Interviewer: The target is a nuclear transport factor 2 family protein from Streptomycetaceae: MTTATADAGLYGEIQAFYAHHMRLVDDGHIDAWGETFTHDATISNNANPRPAHGRDAIVAVIRRAHAELAARGVQHRHWMGMTTVEPIDEHTVRATSYALLMAVGKDRAPQIDRSTACVDEIVRTEGRWQIRDRRVRHDALPA

The starting design is an 87-residue minibinder: GKLSKKEEKTLIKILEAQLDYAEKNPDASDDDYDSLYTVYWILLYHHYGFPYYYYYYYYDGDPWTDDEKKALKKRVKALLKALKKSQ

Folding the sequences together gives this model.
């Protein structure tokens, strides 16, 4: 009757993907993190009126951000959870999550810099998952 | 640097004037929208600590599309409304 085993398997794959994806960026492996996006991926959010188009633009923005944090001695930790996974087609899922962005400095209490809701369209190509579209809503922003 | 209350009030007035100009002038230039965006992000950073200004996208010299202009004006309106309530 149930298909929970197949759904649980897909869920497990997406969870493993997110763990890998977020460790890469948090550990400063920005080029490898970029490979977890499709070449034509888009990121949009409710702060910036202009979406980031393409892997190269996404990587450039995050590389700058990481360099600035490193200069200030700040480590980010992306915590993703409360994830739902909806199959869209044979090779595509929509994953909806809450994401917390923690900031940690040496000898300081950790802080939550961002509380967000995140919707990802994730595609499977040749046995690997990549994000094609990421939409981020920052909870603190007025619009 | 951190903004004083006086500096913040001045930037809010500038943002209001920039928004009003953009709303009333269909010929507002890409430079006008760059300026509006800059003041918007200074205030957004100051009030919400949102560093993603550089993380998600802004590139100097790129033309503003009609959809982007509409989105910016909407977000500026929302920010101004929120800041007015906090005064």
């Amino acid at each position: 009757m149930t298909t929970a085993t197949a759904d649980a398997g897909l869920y497990g794959e997406i969870q493993a993907f997110y763990a890998h994806h977020m460790r890469l960026v948090d550990d400063g492996h920005i080029d490898a993190w970029g490979e977890t996006f499709t070449h034509d991926a888009t990121i949009s959010n409710n702060a910036n009126p202009r979406p980031a188009h393409g892997r190269d633009a996404i990587v450039a923005v995050i590389r700058r951000a990481h360099a600035e944090l490193a200069a200030r001695g700040v480590q980010h930790r992306h915590w993703m959870g409360m994830t739902t996974v909806e199959p869209i087609d044979e090779h595509t899922v929509r994953a909806t999550s809450y994401a917390l962005l923690m900031a940690v400095g040496k000898d300081r209490a950790p802080q939550i810099d961002r509380s967000t809701a995140c919707v990802d369209e994730i595609v499977r190509t040749e046995g690997r998952w990549q994000i094609r579209d990421r939409r981020v809503r920052h909870d603190a922003l007025p619009a | 640097g951190k903004l004083s209350k006086k500096e913040e009030k001045t930037l809010i007035k500038i943002l209001e004037a920039q928004l009003d100009y953009a709303e009333k002038n269909p010929d507002a230039s890409d430079d006008d929208y760059d300026s509006l965006y800059t003041v918007y992000w200074i205030l957004l950073y100051h009030h919400y600590g949102f560093p993603y200004y550089y993380y998600y996208y802004y590139y100097d010299g790129d033309p503003w599309t009609d959809d982007e202009k509409k989105a910016l004006k909407k977000r500026v309106k929302a920010l101004l409304k929120a800041l007015k309530k906090s005064q």

How does it sit?

Designer: Its second and third helices, and the tyrosine-rich loop between them, gather around the target loop running from N46 to H53. Binder Y37, W64, A71, L72 and R75 surround target P49, and binder E68 forms a salt bridge with target R50. Binder L44, Y48 and F50 cover a second patch, which includes target R114, H138 and L141. These structures and all the effects on binding are plausible, but computed rather than measured. Each mutant carries replacements in the binder and is compared with the template, the best design so far.

Interviewer: What does L72->Y do?

Designer: L72, in the third helix, rests against target P49. Computed binding goes down. Tyrosine still meets the proline, but binder A71 no longer does, so the larger ring may crowd this corner.

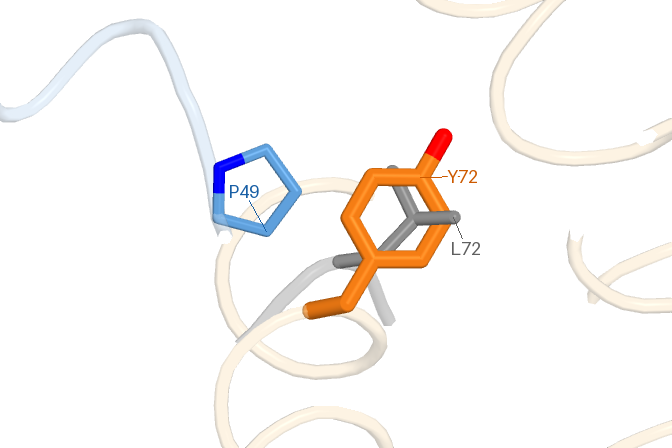
L72->Y beside target P49, with the old side chain gray, the new one orange and target residues blue. Here and below, any dashes link polar atoms that lie close in one sampled model; a bond that most other predictions lack is treated as absent in the text.

Interviewer: And Y40->F/Y55->K/Y56->D?

Designer: Y40 hydrogen-bonds to the backbone of target A47. Loop residues Y55 and Y56 graze target V61, and the latter also target N48 and A52. This mutant scores below the template. Phenylalanine lacks the hydroxyl for that bond, a plausible cost, and neither new charge finds a firm partner.

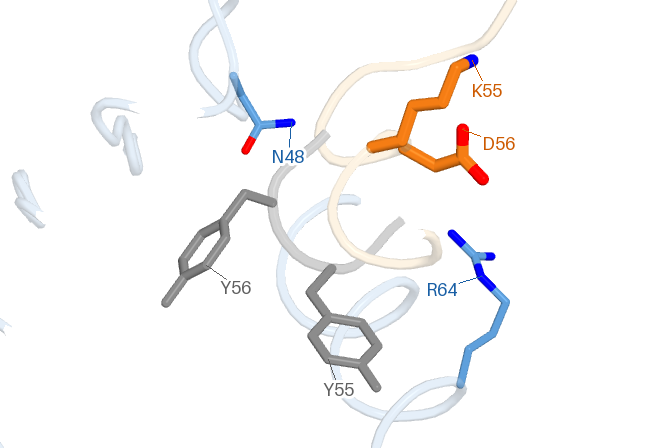
Y55->K/Y56->D near target N48 and R64, with the old binder laid onto the new pose.

Interviewer: What about Y37->H?

Designer: Y37, in the second helix, hydrogen-bonds to target N48 and leans on target P49. Computed binding is about unchanged, so tyrosine stays. Histidine keeps the proline contact without the bond, suggesting that the bond is dispensable here.

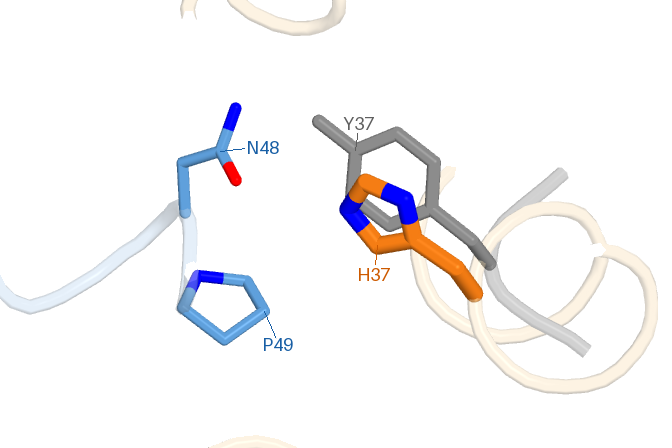
Y37->H with target N48 and P49.

Interviewer: How does R75->S fare?

Designer: R75 hydrogen-bonds to the backbone of target N45, N46 and N48 and lies against target N46 and P49. With serine, computed binding goes down. It makes no lasting contact, probably being too short, and the third helix also loses contacts with target P142 and A143.

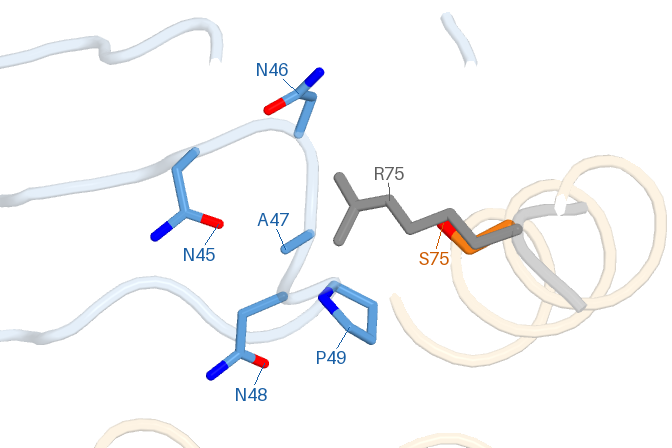
R75->S beside target N45 through P49.

Interviewer: And F50->H?

Designer: F50, in the loop, nestles against target A47, R114 and H138. The mutant scores about level with the template and is not kept. The pose shifts, and histidine takes over from binder G49 in making a backbone hydrogen bond to target R114. The rearrangement may offset the lost packing.

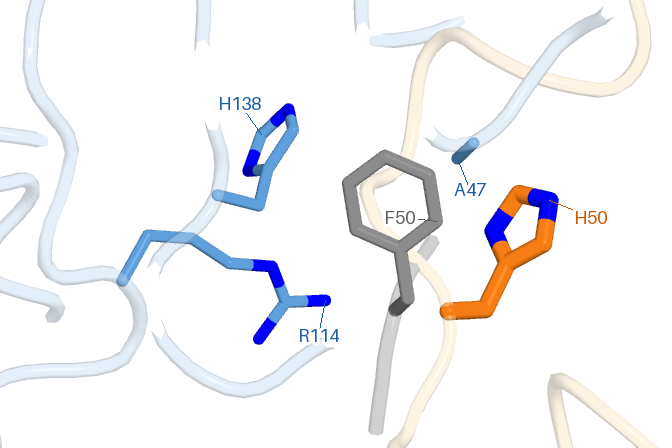
F50->H with target A47, R114 and H138.

Interviewer: What about F50->A?

Designer: That removes the ring from the same patch, and computed binding goes down. Alanine only brushes target R114 and L141. Despite new contacts elsewhere, the position seems to need more than a methyl group.

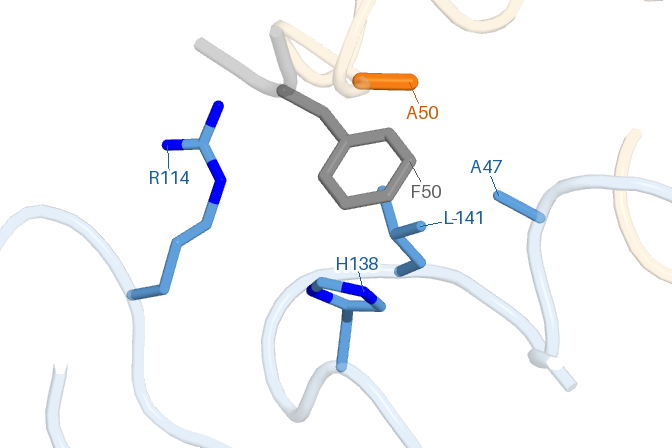
F50->A with target A47, R114, H138 and L141.

Interviewer: And its neighbor, P51->A?

Designer: Binder P51 touches target R114. Computed binding holds about steady, and the template keeps proline. Alanine hardly reaches the arginine, so that contact probably contributes little.

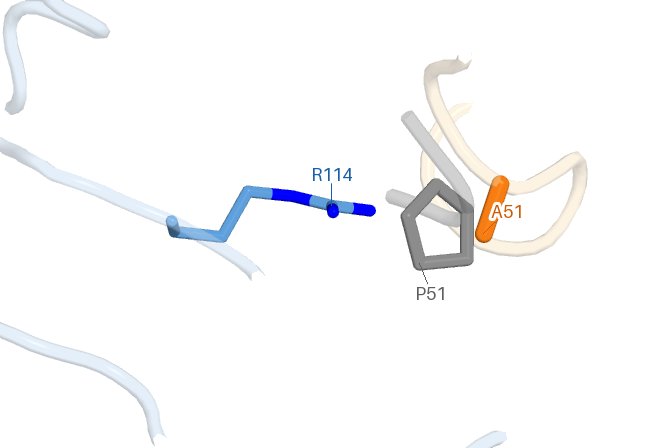
Binder P51->A beside target R114.

Interviewer: What happens with F50->W/W64->H?

Designer: F50 sits against target A47, R114 and H138, while W64 covers target P49 and R50. The pair scores far below the template. No reliable pose emerges, so contacts cannot explain it, though disturbing both patches at once may be too much.

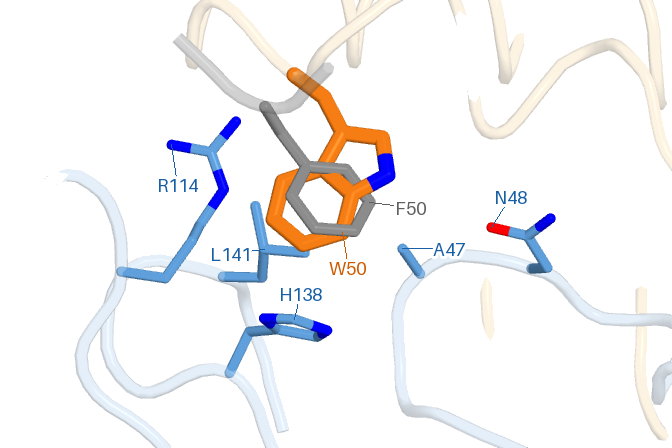
F50->W with target A47, N48, R114, H138 and L141.

Interviewer: And Y52->R/P63->K/A71->D?

Designer: Y52 has no stable partner, the backbone of P63 hydrogen-bonds to target R50, and A71 touches target P49. Computed binding goes down. The new residues repeat that pattern, but binder D62 loses its backbone bond to target R50. A carboxylate against the nonpolar proline may be costly, although it is not tested alone.

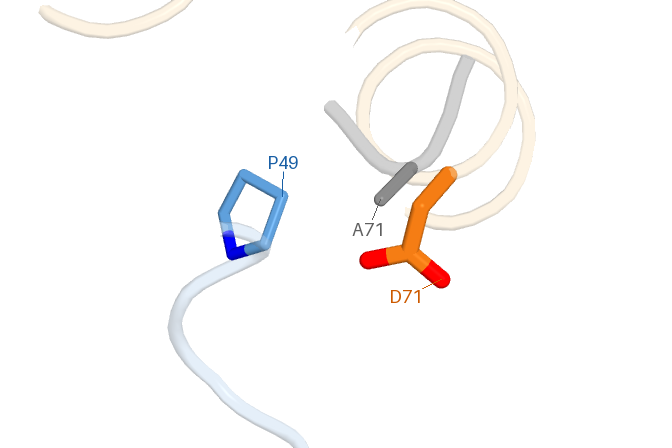
A71->D beside target P49.

Interviewer: What does Y54->Q/R75->M do?

Designer: Y54 skims target V61 and E68, and R75 makes those backbone bonds to target N45, N46 and N48. Computed binding goes up, and this becomes the template. Methionine lies along target N46, N48 and P49, while glutamine just grazes target N48. Given the serine result, length and packing may matter more than charge at binder position 75, but either replacement could supply the gain.

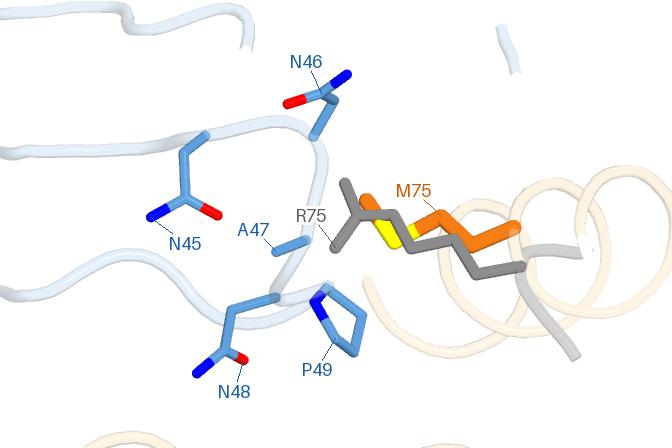
R75->M beside target N45 through P49.

Interviewer: How about Y45->D/Y59->Q/D62->E?

Designer: Neither tyrosine holds a steady contact, and the backbone of D62 bonds to target R50. This mutant scores far above the template and replaces it. Glutamate keeps that bond, and the other new residues remain unengaged. Elsewhere, binder Y55 gains hydrogen bonds to target N48 and R114, and binder Y37 reaches target R50. The loop may settle differently, since contacts at the replaced positions do not explain the gain.

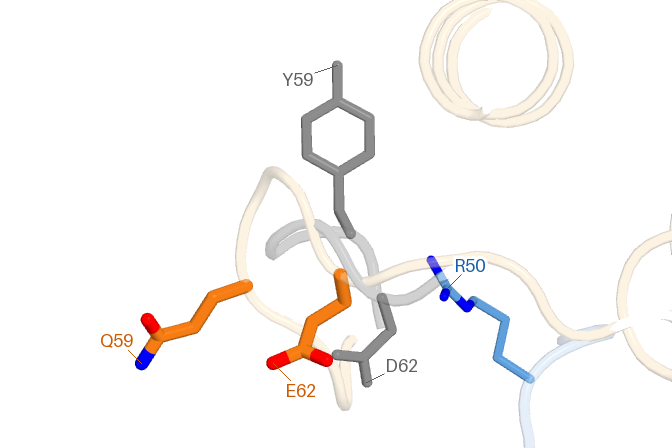
Y59->Q/D62->E with target R50.

Interviewer: And F50->I/Y52->A/Q54->L?

Designer: F50 now lies against target R114, H138 and L141, and Y52 is still free. Q54 touches target A65 and hydrogen-bonds to target R114. Computed binding goes down. Isoleucine misses that arginine, leucine's side chain cannot bond to it, and binder Y55 loses its bond there too, while alanine stays free. A looser hold on target R114 is a likely cause.

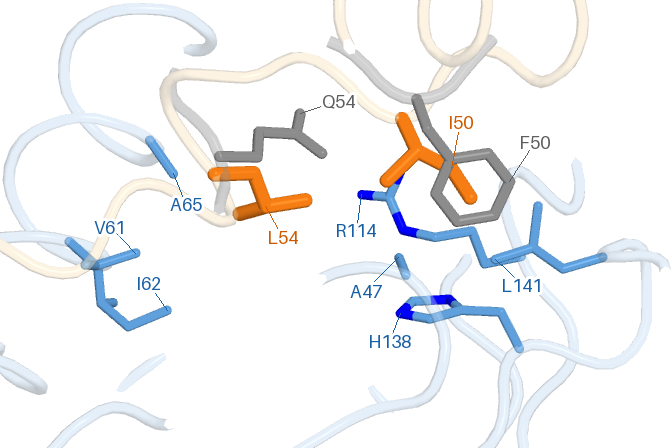
F50->I/Q54->L with target residues including V61, A65, R114, H138 and L141.

Interviewer: What about Y56->E?

Designer: Y56 hydrogen-bonds through its backbone to target R64. The mutant scores above the template and is carried forward. Glutamate forms a salt bridge with that helix arginine, and binder Y55 gains contact with target A47. An acid long enough to reach the positive charge probably explains the gain.

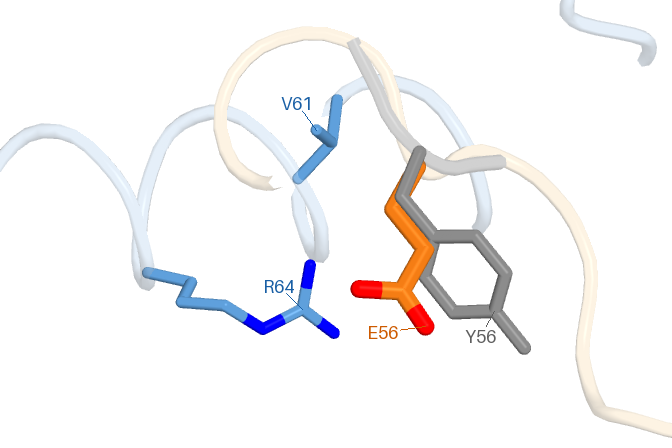
Y56->E with target V61 and R64.

Interviewer: How does Y57->M/S86->A fare?

Designer: Y57 hydrogen-bonds to target N45 and fits among target N48, P51, A52 and V61, whereas S86 has no regular partner. Computed binding goes down. Methionine retains only target V61, and alanine adds no contact, so losing the ring and its hydroxyl is the likelier cause.

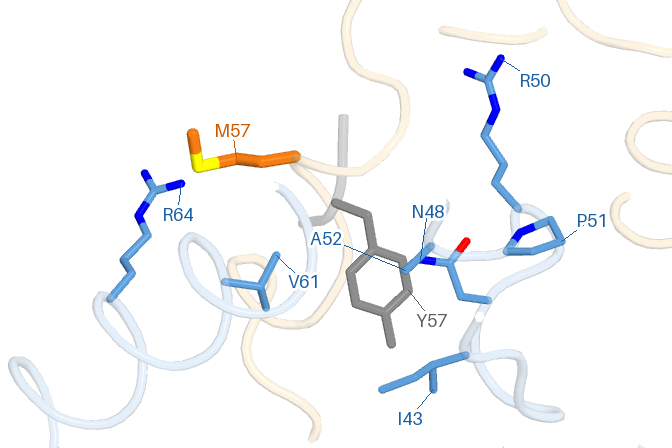
Y57->M with target residues including N48, P51, A52 and V61.

Interviewer: And E68->L/M75->L/A78->G?

Designer: All are in the third helix. Binder E68 pairs with target R50, M75 lines target N46, N48 and P49, and A78 meets target P142 and A143. Computed binding goes down sharply. L68 touches the arginine without a salt bridge, though binder E62 gains one. L75 misses target N46, and G78 scarcely reaches target P142. Glycine may also loosen the helix, but the effects cannot be separated.

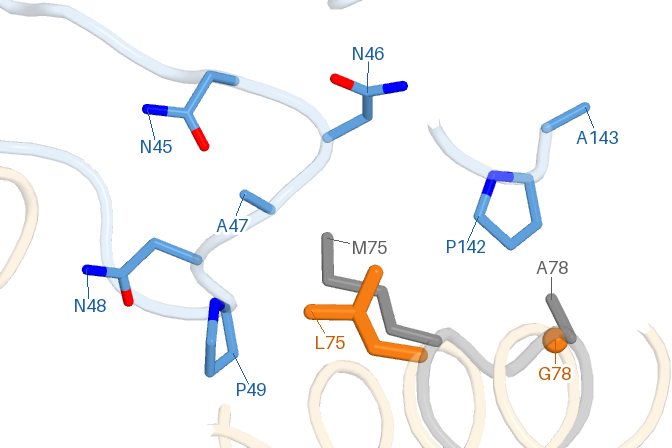
M75->L/A78->G with target N45 through P49, P142 and A143.

Interviewer: What does F50->Y/M75->L do?

Designer: F50 contacts target R114, H138 and L141, and M75 spans target N46, N48 and P49. The result scores below the template. Tyrosine keeps the ring's contacts and adds a hydrogen bond to target H138, but leucine holds only target P49. The branched chain may follow the target loop less well, though tyrosine could share the blame.

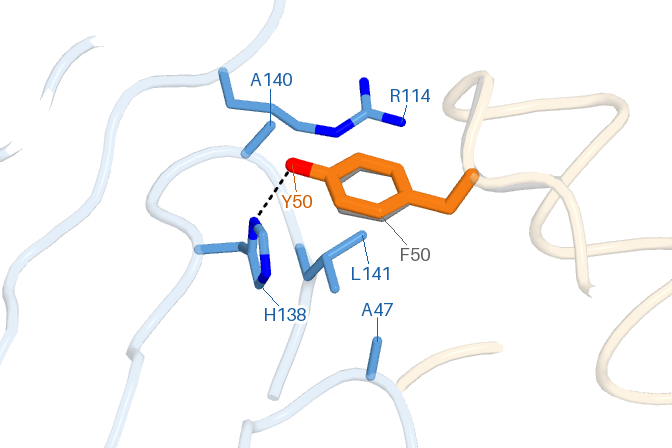
F50->Y with target A47, R114, H138, A140 and L141.

Interviewer: And Y48->F/F50->M/E56->D?

Designer: Y48 covers target A140, L141 and P142, F50 meets target R114, H138 and L141, and E56 pairs with target R64. Computed binding goes down. Binder F48 preserves the tyrosine's contacts, but methionine loses target R114, and the shorter aspartate makes only a backbone bond to target R64. Either loss could account for it.

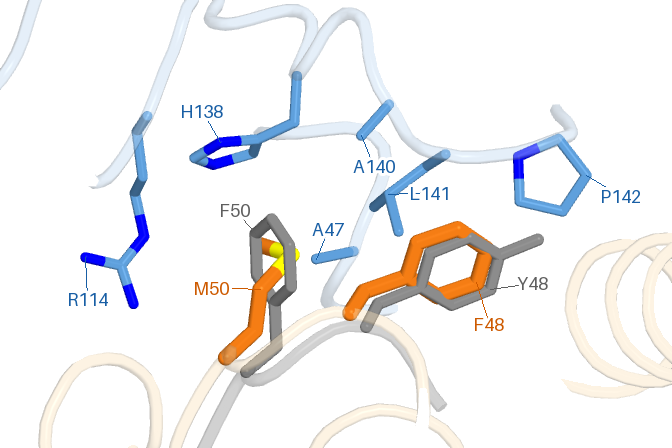
Y48->F/F50->M with target A47, R114, H138 and A140 through P142.

Interviewer: What about F50->W/E62->W?

Designer: F50 occupies that same patch, and the backbone of E62 bonds to target R50. This mutant scores far below the template. The tryptophans keep those contacts, and W50 adds target A47. However, binder Y37 leaves target R50, binder Y55 leaves target A47, and binder Q54 loses its bond to target R114. The bulk may displace neighbors, though the contacts only partly explain so large a drop.

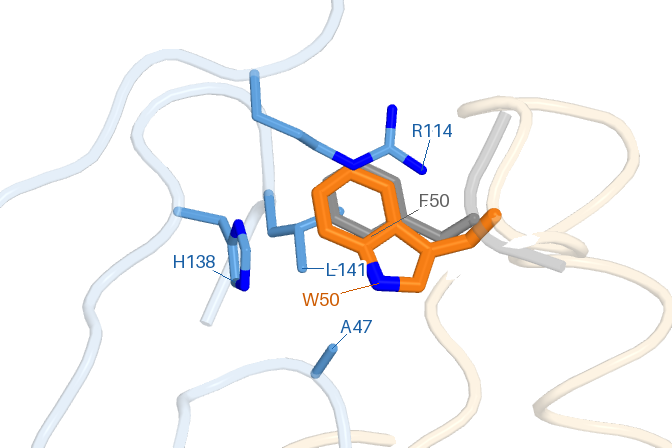
F50->W with target A47, R114, H138 and L141.

Interviewer: Which design comes out best overall?

Designer: The one carrying Y45->D/Y54->Q/Y56->E/Y59->Q/D62->E/R75->M. Its computed binding is far above the start, and its interface is confidently predicted. Its sequence is: GKLSKKEEKTLIKILEAQLDYAEKNPDASDDDYDSLYTVYWILLDHHYGFPYYQYEYYQDGEPWTDDEKKALKKMVKALLKALKKSQ

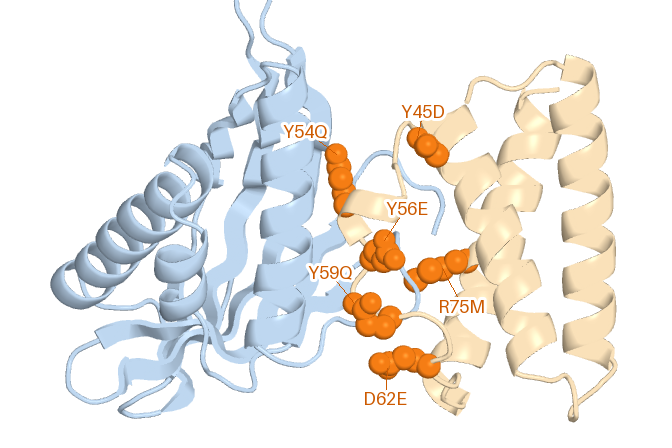
The whole final complex, with the target pale blue, the binder pale orange and side chains that differ from the start as orange spheres.

Interviewer: So what does this target want from a binder?

Designer: The predictions favor a snug, mostly nonpolar collar around target P49, built from binder Y37, W64, A71, L72 and a long, unbranched M75. Binder Y40, Y55 and Y57 add hydrogen bonds along the same stretch of the target. At the patch around target H138 and L141, they favor a ring at binder position 48 and a medium-sized one at 50, where histidine roughly matches phenylalanine in the starting design.

They also favor partners for the target's arginines: binder E68 and the loop backbone for target R50, binder E56 for target R64, and binder Q54 and Y55 for target R114.

In the binder, they disfavor very small side chains at 50 and 75, and tyrosine at 72. Less certainly, because the evidence comes from combined replacements, they argue against tryptophan at 50, leucine at 75, aspartate at 56 or 71, and giving up Y40, Y57, W64 or E68.